The target is a PTS EIIA type-1 domain-containing protein from Actinomycetes.

Target sequence: MSSPDVSTPDVGTEAPTQVISVVAPLPGRLIPLNEVPDPVFAKGLVGGGAAVIPDDDAGVLTAVAPLDGRVIKVMPHAYIVQHASGPAVLVHVGIDTVGLKGEGFTVLAQKGDQVRAGDPMITVDVTLVRSKDLSMCSPVVVLDSAADAIEPPASGGRVEAGGHLFKIPGK

Starting minibinder: MSEEERDFRSLYEYLMERIKEVLKRIRNSGGSEDRDEILEELLDLIDEFYILRRMMERERRRQ

Modelled complex:
Amino acid sequence: MSSPDVSTPDVGTEAPTQVISVVAPLPGRLIPLNEVPDPVFAKGLVGGGAAVIPDDDAGVLTAVAPLDGRVIKVMPHAYIVQHASGPAVLVHVGIDTVGLKGEGFTVLAQKGDQVRAGDPMITVDVTLVRSKDLSMCSPVVVLDSAADAIEPPASGGRVEAGGHLFKIPGK
Amino acid sequence: MSEEERDFRSLYEYLMERIKEVLKRIRNSGGSEDRDEILEELLDLIDEFYILRRMMERERRRQ
């Protein structure tokens, strides 16, 4: 059996259609953005997207980069990564988690880092967040997009960190 | 409605307008450095909005 003579892999080659795949930063249950218990996210004020709710017993999780890009800002509970073609995605880990002032979180990335989808950004102690009666519902939002421009994954599904979440449509 | 509730609503509308202004600046930005600062400001505003929402929720529970 002879080996194929194909020598040009296209792994990692982006499609010319300008469609960007966004991956889940955390594992868990998928919900549409309009069910997030925070009207800034639920009403589409800052953009469209989806949310992931980790299981209460997940322990310490690593939240990962949702797409290839540059780290614009990283805080213990939230981060922004901007794709080279322009779109910026916010991951906000939990709701009201700014009130923990970093407790339960460890920052792994730095502003200015170049990252790939799936690269570690922060860790979160789910047990600690839940012990403070705070939600782990974690919005993933394409900043400054129309709320209806992002088609979320089917509701009721589950995802692993790094699994497909949604696509940012091309122009 | 109480004056406190009207004051919170006014601050809510102010933060909504600030977010809209920041988003407009993102659309109008031509330089990557300016865009970075605007995106950082947006995240900070989102955190301010969370604080306002919690203040409004606490005030409603007291009434």
């Amino acid at each position: 059996m002879s080996s194929p003579d194909v020598s040009t892999p296209d792994v990692g080659t982006e499609a010319p259609t300008q469609v960007i795949s966004v991956v889940a930063p955390l594992p868990g249950r998928l919900i549409p953005l309009n069910e997030v218990p925070d009207p800034v996210f639920a009403k589409g004020l800052v953009g469209g997207g989806a949310a992931v709710i980790p299981d209460d017993d997940a322990g310490v999780l690593t939240a990962v980069a949702p797409l290839d890009g540059r780290v614009i800002k990283v805080m213990p509970h939230a981060y922004i990564v901007q794709h080279a073609s322009g779109p910026a995605v916010l991951v906000h880990v939990g709701i009201d988690t700014v009130g923990l002032k970093g407790e339960g979180f460890t920052v792994l990335a730095q502003k200015g880092d170049q990252v790939r989808a799936g690269d570690p950004m922060i860790t979160v102690d789910v047990t600690l967040v839940r012990s403070k009666d705070l939600s782990m519902c974690s919005p993933v939002v394409v900043l400054d997009s129309a709320a209806d421009a992002i088609e979320p994954p089917a509701s009721g599904g589950r995802v692993e960190a790094g699994g497909h979440l949604f696509k940012i449509p091309g122009k | 409605m109480s004056e406190e509730e009207r004051d919170f609503r006014s601050l809510y509308e102010y933060l909504m307008e600030r977010i809209k202004e920041v988003l407009k600046r993102i659309r109008n930005s031509g330089g990557s450095e300016d865009r970075d600062e605007i995106l950082e400001e947006l995240l900070d505003l989102i955190d301010e909005f969370y604080i306002l929402r919690r203040m409004m929720e606490r005030e409603r529970r007291r009434q």

All structures and shifts in binding described here were computed rather than measured.

## Mutant 1: L43E+D47Q+R54Q

Applied to the starting design, the first template, L43E+D47Q+R54Q was predicted to disfavor binding strongly. The mutant could not be placed reliably on the target and was dropped. On binder helix 2, Leu43 had nestled among target Lys73, Met75, Ala78 and Ile80, Asp47 had hydrogen-bonded to target His77, and Arg54 had grazed target Asp96. Burying a carboxylate in the leucine's largely nonpolar site was plausibly costly, although the changes were not tested separately.

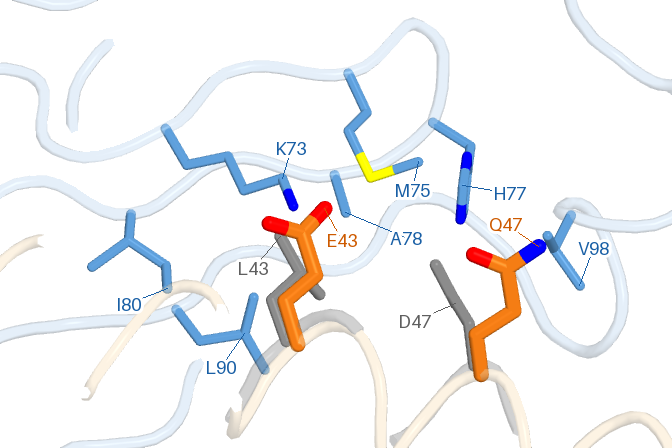
L43E+D47Q laid onto the template's pose near target Lys73, Met75, His77 and Ile80, with old side chains gray, new ones orange and target residues blue. Only one of the repeated predictions is pictured each time, with dashes for its possible hydrogen bonds; a bond that most other predictions lack is treated as absent in the text.

## Mutant 2: L23R+E40A+D47L

L23R+E40A+D47L probably left the binder holding far less tightly, by prediction, and the template stayed. Binder Leu23 had touched target Asp144, Glu40 had paired with target Lys111, and Asp47 had bonded to target His77. Leucine cannot make that hydrogen bond, but with three changes and no dependable complex, this was only one possible cause.

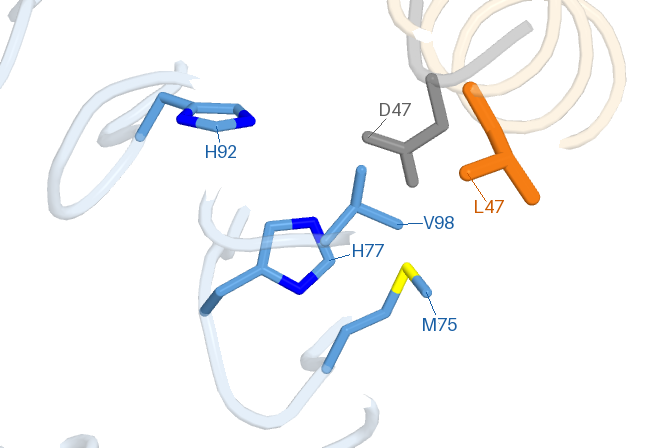
D47L laid onto the template's pose, with target Met75, His77, His92 and Val98.

## Mutant 3: K20L

Per the model, binding after K20L moved neither up nor down relative to the template. Lys20, on binder helix 1, had lacked a lasting partner, whereas the leucine reached target Leu45. The added hydrophobic contact brought no evident benefit and was not kept.

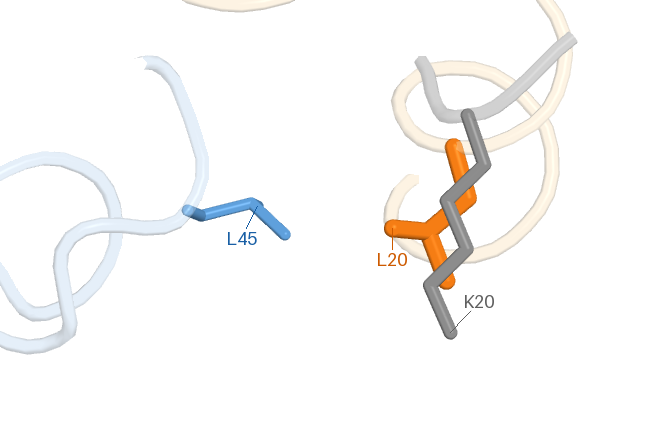
K20L beside target Leu45.

## Mutant 4: D36Y

Applied to the template, D36Y disfavored predicted binding and was set aside. Asp36, early in binder helix 2, had formed a salt bridge with target Arg70 and rested against target Ile72. With tyrosine, the binder's placement became uncertain. A rigid aromatic ring may have fitted poorly here, so the result did not show that the salt bridge itself was needed.

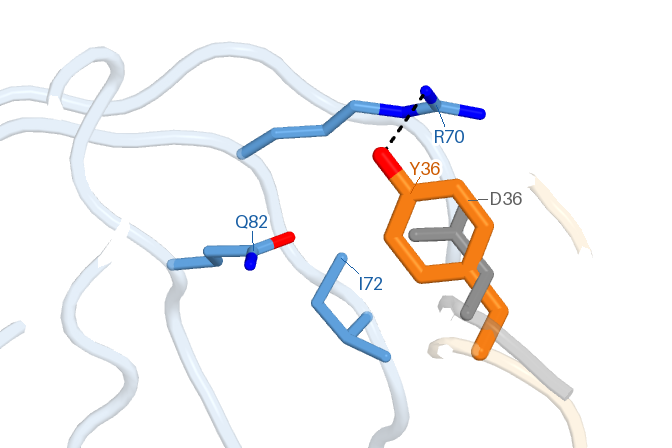
D36Y with target Arg70, Ile72 and Gln82.

## Mutant 5: E40G

E40G probably tightened the binder's hold, according to the calculation, and this mutant became the template. Glu40, on binder helix 2, had lain against target Lys73 and formed a salt bridge with target Lys111. Glycine gave up those side-chain contacts, and its backbone hydrogen-bonded to target Lys73. Removing the side chain may have let that lysine reach the main chain.

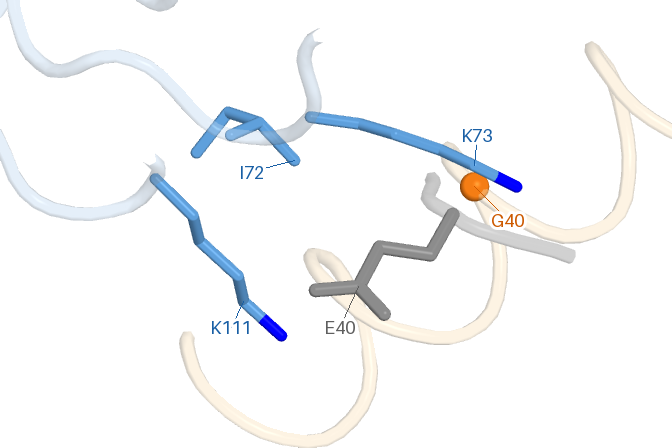
E40G with target Ile72, Lys73 and Lys111.

## Mutant 6: I26A

Modelled binding after I26A stayed level with the template, which was retained. Ile26, on binder helix 1, had touched target Asp144, which alanine no longer did consistently. Binder Lys20, Leu39 and Leu43 also lost touch with target Leu45, Ala88 and Ile80, respectively, suggesting some slack in the packing.

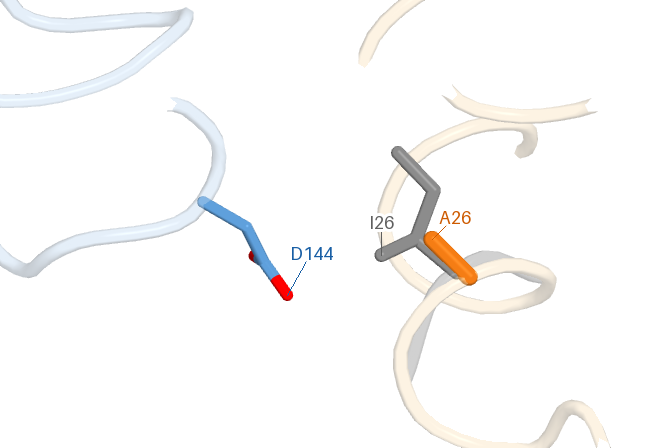
I26A beside target Asp144.

## Mutant 7: L39R+Y50Q+M55A

Introduced into the template, L39R+Y50Q+M55A was predicted to favor binding, and all three helix 2 changes were carried forward. Binder Arg39 preserved the leucine's contacts with target Ile72, Ala88 and Leu143 and added a hydrogen bond to the backbone of target Gly86. Arginine can do both because it has an aliphatic stem and a polar tip.

Binder Tyr50 had lain over target Asp96, Val98 and Gly99, whereas Gln50 settled against target Ile95 and Asp96 and bonded to the latter's backbone. Binder Ile51 also gained contact with target Val98, while neither residue at binder position 55 engaged the target steadily. The new hydrogen bonds offered a reasonable explanation, but no single change could be credited.

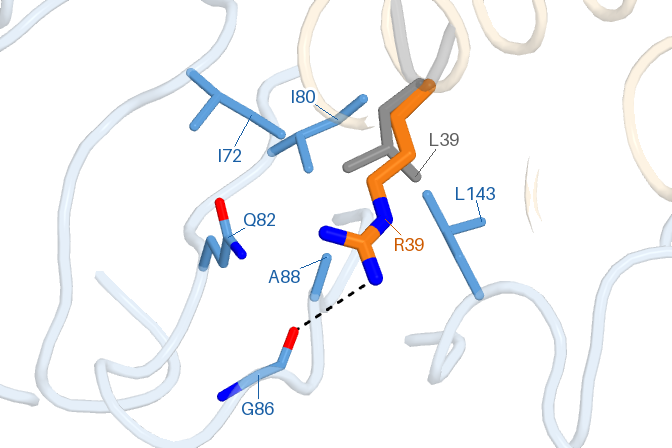
L39R with target Ile72, Gln82, Gly86, Ala88 and Leu143.

## Mutant 8: D47T

D47T probably left the binder with a much looser predicted grip, and it was rejected. In the middle of binder helix 2, Asp47 had hydrogen-bonded to target His77 and His92. Threonine kept only the contact with target Val98, presumably because its short, neutral side chain could not span the histidines as a carboxylate did. New hydrogen bonds from binder Arg39 to target Gln82 and binder Gln50 to target Asp38 did not compensate.

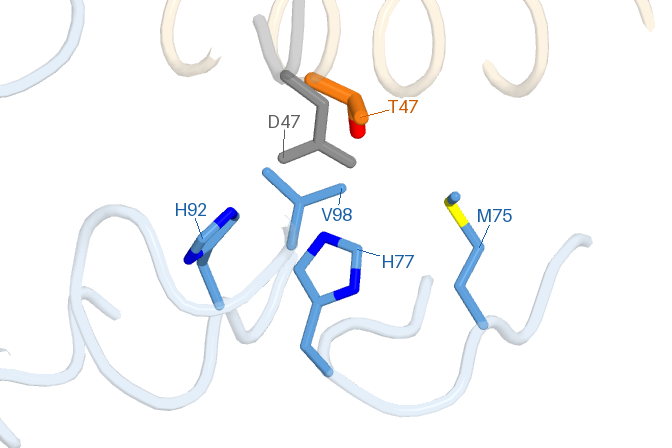
D47T with target Met75, His77, His92 and Val98.

## Mutant 9: R27K+D36T+R54M

Per the model, R27K+D36T+R54M moved binding in neither direction, so the template stood. Binder Lys27 lost the arginine's salt bridge to target Asp144, and binder Thr36 exchanged the bridge to target Arg70 for a hydrogen bond to target Gln82. Binder Met54 touched target Asp96, as arginine had. New polar contacts, from binder Arg39 to target Gln82 and Asp144 and from binder Gln50 to target Asp38, may have offset the losses, or the lost bridges may have been worth little.

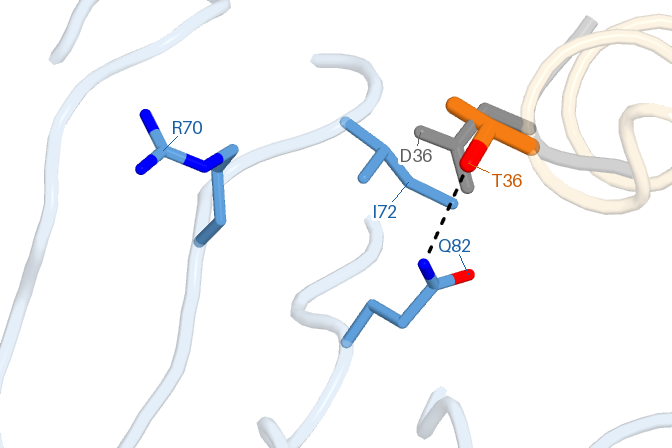
D36T with target Arg70, Ile72 and Gln82.

## Mutant 10: D36R

Applied to the template, D36R was computed to be binding-neutral and was not adopted. It replaced the salt bridge to target Arg70 with two positive charges close together. However, the new arginine lay along target Arg70, Ile72 and Gln82, and binder Arg39 gained a hydrogen bond to that glutamine. Tolerance of a full reversal suggested that charge mattered little at binder position 36.

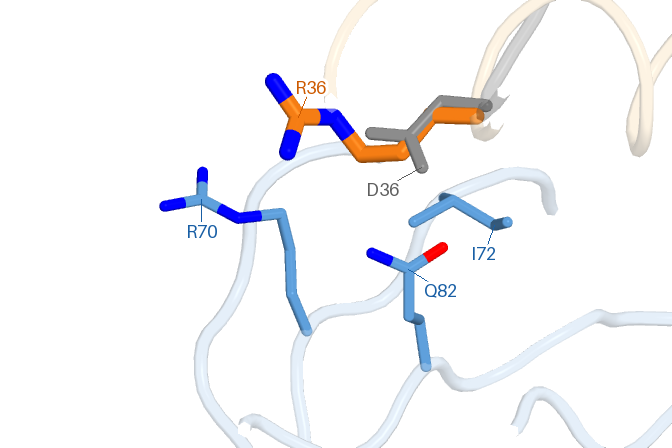
D36R with target Arg70, Ile72 and Gln82.

## Mutant 11: I19L

I19L probably made the binder hold more tightly, as modelled, and it joined the template. On binder helix 1, Ile19 had contacted target Val40 and Leu45, while leucine kept only Leu45. Elsewhere, binder Arg39 bonded to target Gln82, binder Gln50 met target Asp38, and binder Phe49 left target Pro39. Moving the side-chain branch may have reseated the helices, since the local contacts alone did not explain the gain.

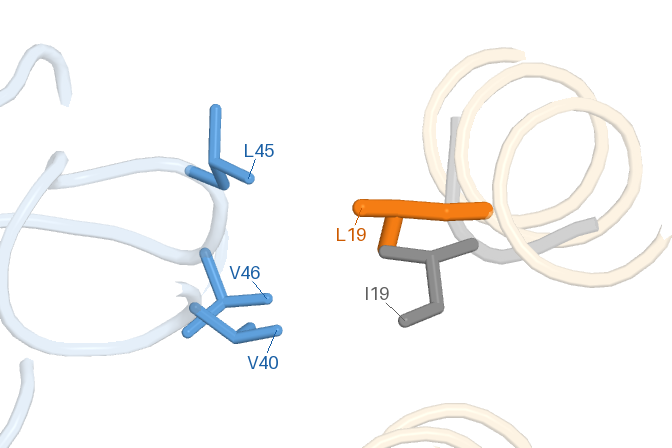
I19L with target Val40, Leu45 and Val46.

## Mutant 12: E33I+D44T+I51L

Computed binding after E33I+D44T+I51L fell far below that of the template. No trustworthy bound arrangement emerged, and the mutant was discarded. On binder helix 2, Glu33 had had no regular partner, Asp44 had formed a salt bridge with target Lys73, and Ile51 had leaned on target Val98. Loss of the bridge was a natural suspect, but the other changes could not be excluded.

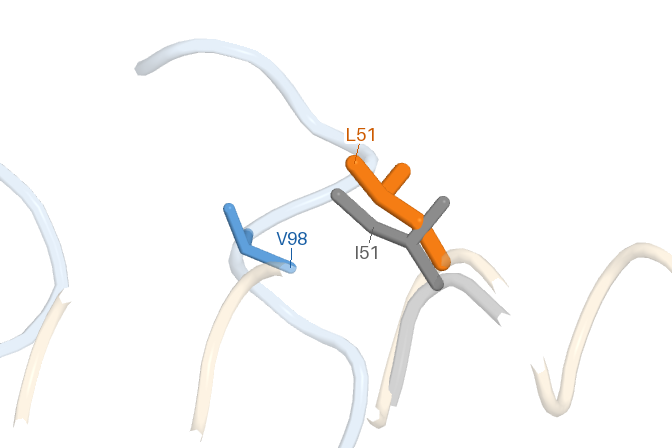
I51L laid onto the template's pose, beside target Val98.

## Mutant 13: D36T

Made alone in the template, D36T was neutral for predicted binding and was not retained. Threonine stayed against target Ile72 but lost the salt bridge to target Arg70, which paired with binder Glu33 instead. Binder Arg27 also sat less snugly against target Asp144. A neighboring acid could apparently stand in for the aspartate.

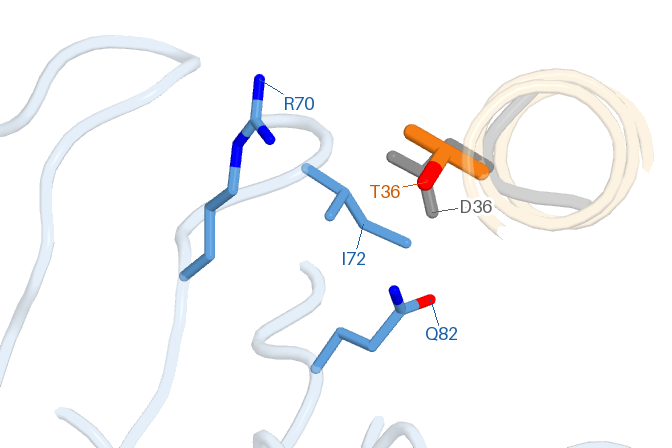
D36T beside target Arg70, Ile72 and Gln82.

## Mutant 14: L42S+I46V+R54A

L42S+I46V+R54A probably loosened the binder's modelled hold, leaving the template as it was. Binder Leu42 had fitted against target Val46 and Leu143, whereas serine only skimmed the surface. Valine at binder position 46 kept target Phe41 but lost target Val46, and binder Ala54 no longer reached target Asp96. Binder Leu19, Ile26 and Arg39 lost contacts too. Thinner coverage of the target's hydrophobic surface was a likely cause, though each change's share was unresolved.

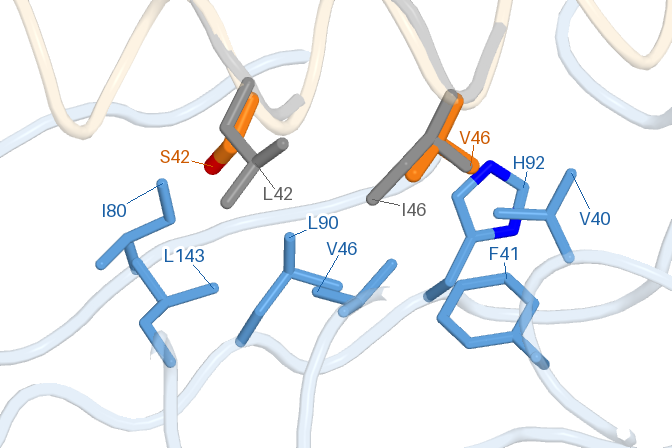
L42S+I46V with target Phe41, Val46, Ile80, Leu90 and Leu143.

## Mutant 15: R27K

Per the model, binding after R27K neither rose nor fell, and the template kept its arginine. Arg27, on binder helix 1, had formed a salt bridge with target Asp144, which the lysine merely brushed. The pair seemed to contribute little, as is common where water competes for both charges.

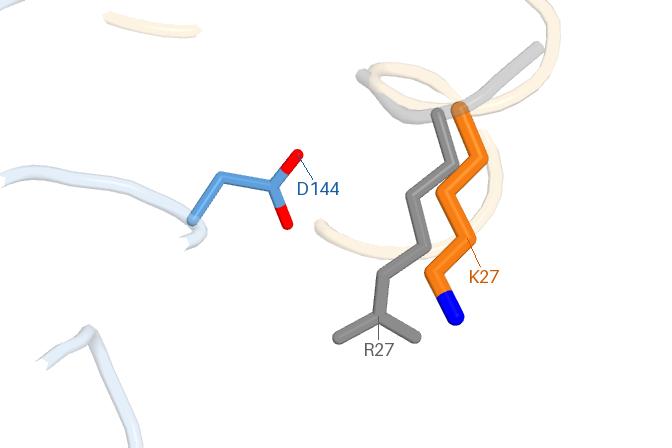
R27K beside target Asp144.

## Mutant 16: R54M

Applied to the template, R54M was predicted to be binding-neutral and went no further. Late in binder helix 2, methionine maintained the arginine's contact with target Asp96 and also reached target Gly99, while binder Gln50 drew away from target Asp38. The arginine had made no salt bridge here, which may explain why its charge was dispensable.

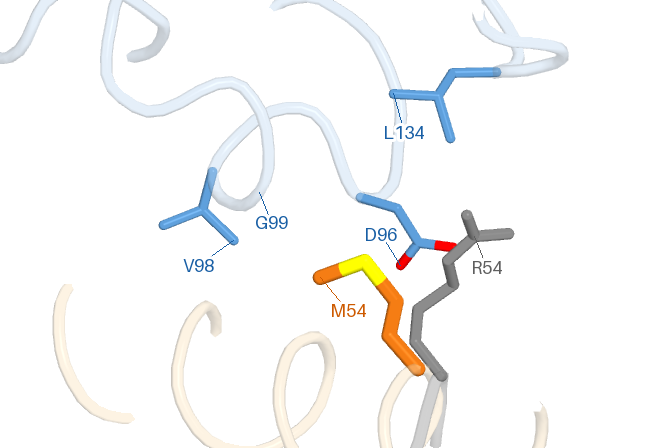
R54M with target Asp96, Val98, Gly99 and Leu134.

## Mutant 17: M16I+D44E+I51V

By prediction, M16I+D44E+I51V probably left the binder less tightly bound, and it was passed over. Binder position 16 grazed target Leu45 either way, but binder Val51 nearly lost the isoleucine's contact with target Val98. Binder Glu44 preserved the salt bridge to target Lys73, yet binder Gly40 and Leu43 both lost hold of that lysine, and binder Arg39 lost its bond to target Gln82. The longer acid may have displaced the lysine, although that change was not isolated.

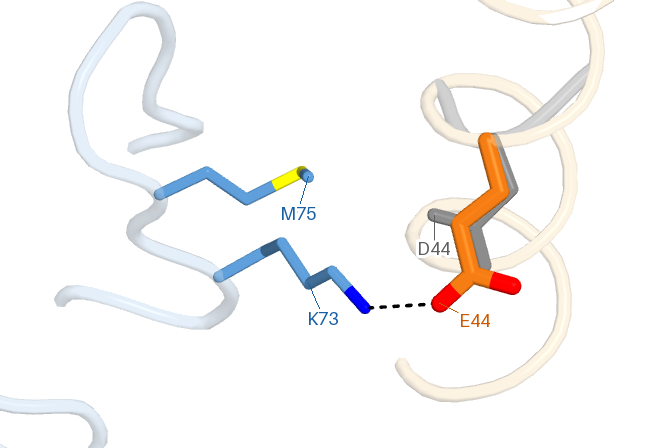
D44E with target Lys73 and Met75.

## Mutant 18: Q50K

Modelled binding after Q50K dropped steeply relative to the template, which stayed in place. Binder Gln50 had sat among target Asp38, Ile95 and Asp96, bonding to the backbone of Asp96. Despite the nearby acids, lysine yielded no convincing complex. The site may have depended more on shape and hydrogen-bond geometry than on opposite charge.

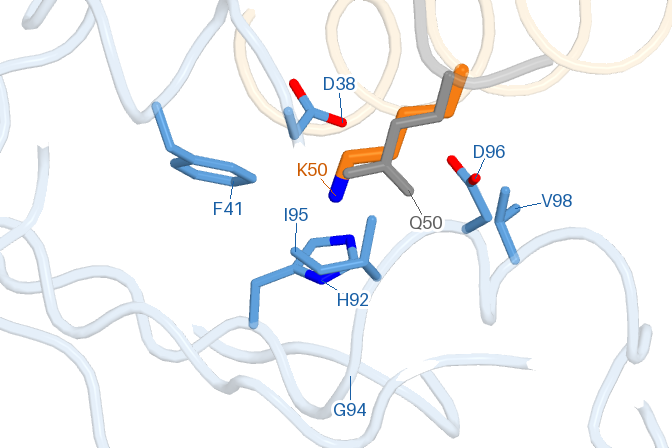
Q50K with target Asp38, Phe41, His92, Ile95 and Asp96.

## Mutant 19: I38L

Applied to the template, I38L favored predicted binding and was kept. Neither side chain at this position on binder helix 2 made lasting contact with the target. Target Val46 did change partners, from binder Leu42 to binder Leu19, hinting at repacking between the helices, but the contacts gave no direct explanation.

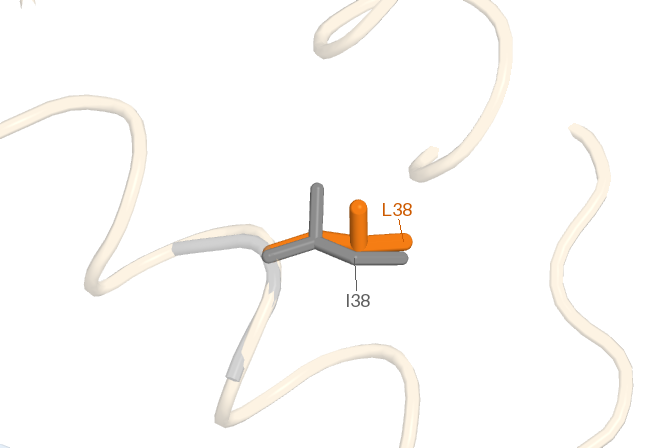
I38L, with no target residue near enough to be drawn.

## The best design and what the target favors

The best design carried I19L+I38L+L39R+E40G+Y50Q+M55A. It was predicted to bind far better than the start, with a confidently modelled interface.

Final sequence: MSEEERDFRSLYEYLMERLKEVLKRIRNSGGSEDRDELRGELLDLIDEFQILRRAMERERRRQ

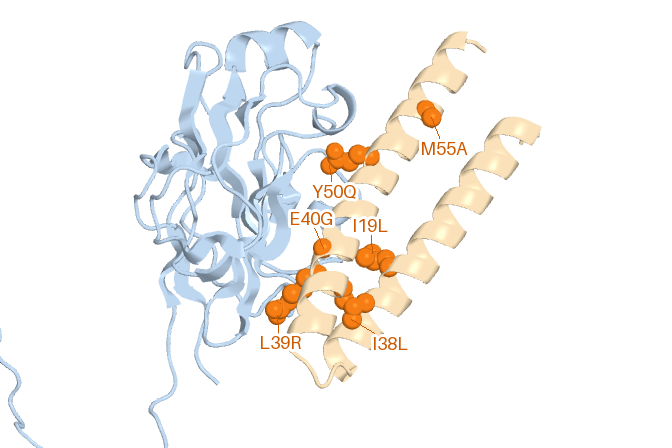
The final complex, with the target pale blue, the binder pale orange and side chains that differ from the start as orange spheres.

The predictions favored an interface carried mainly by binder helix 2. The clearest preferences were for Asp47, whose carboxylate engaged target His77 and His92, and Gln50, whose neutral amide reached the backbone of target Asp96. Threonine at the first position or lysine at the second was heavily penalized. Around target Lys73, the favored arrangement was binder Gly40 with, less certainly, the short acid Asp44.

Combined changes suggested keeping full-sized hydrophobic side chains at binder Leu42, Leu43, Ile46 and Ile51, facing target Leu143, Met75, Phe41 and Val98, respectively, and an arginine at binder position 39 for both packing and hydrogen bonding. Leucine was preferred to isoleucine at binder positions 19 and 38. Binder positions 20, 26, 27, 36 and 54 were more forgiving, apart from tyrosine at 36. Overall, the predictions tolerated losing outlying salt bridges, but disfavored mutants that disturbed the central hydrogen bonds or made the hydrophobic face of helix 2 smaller or more polar.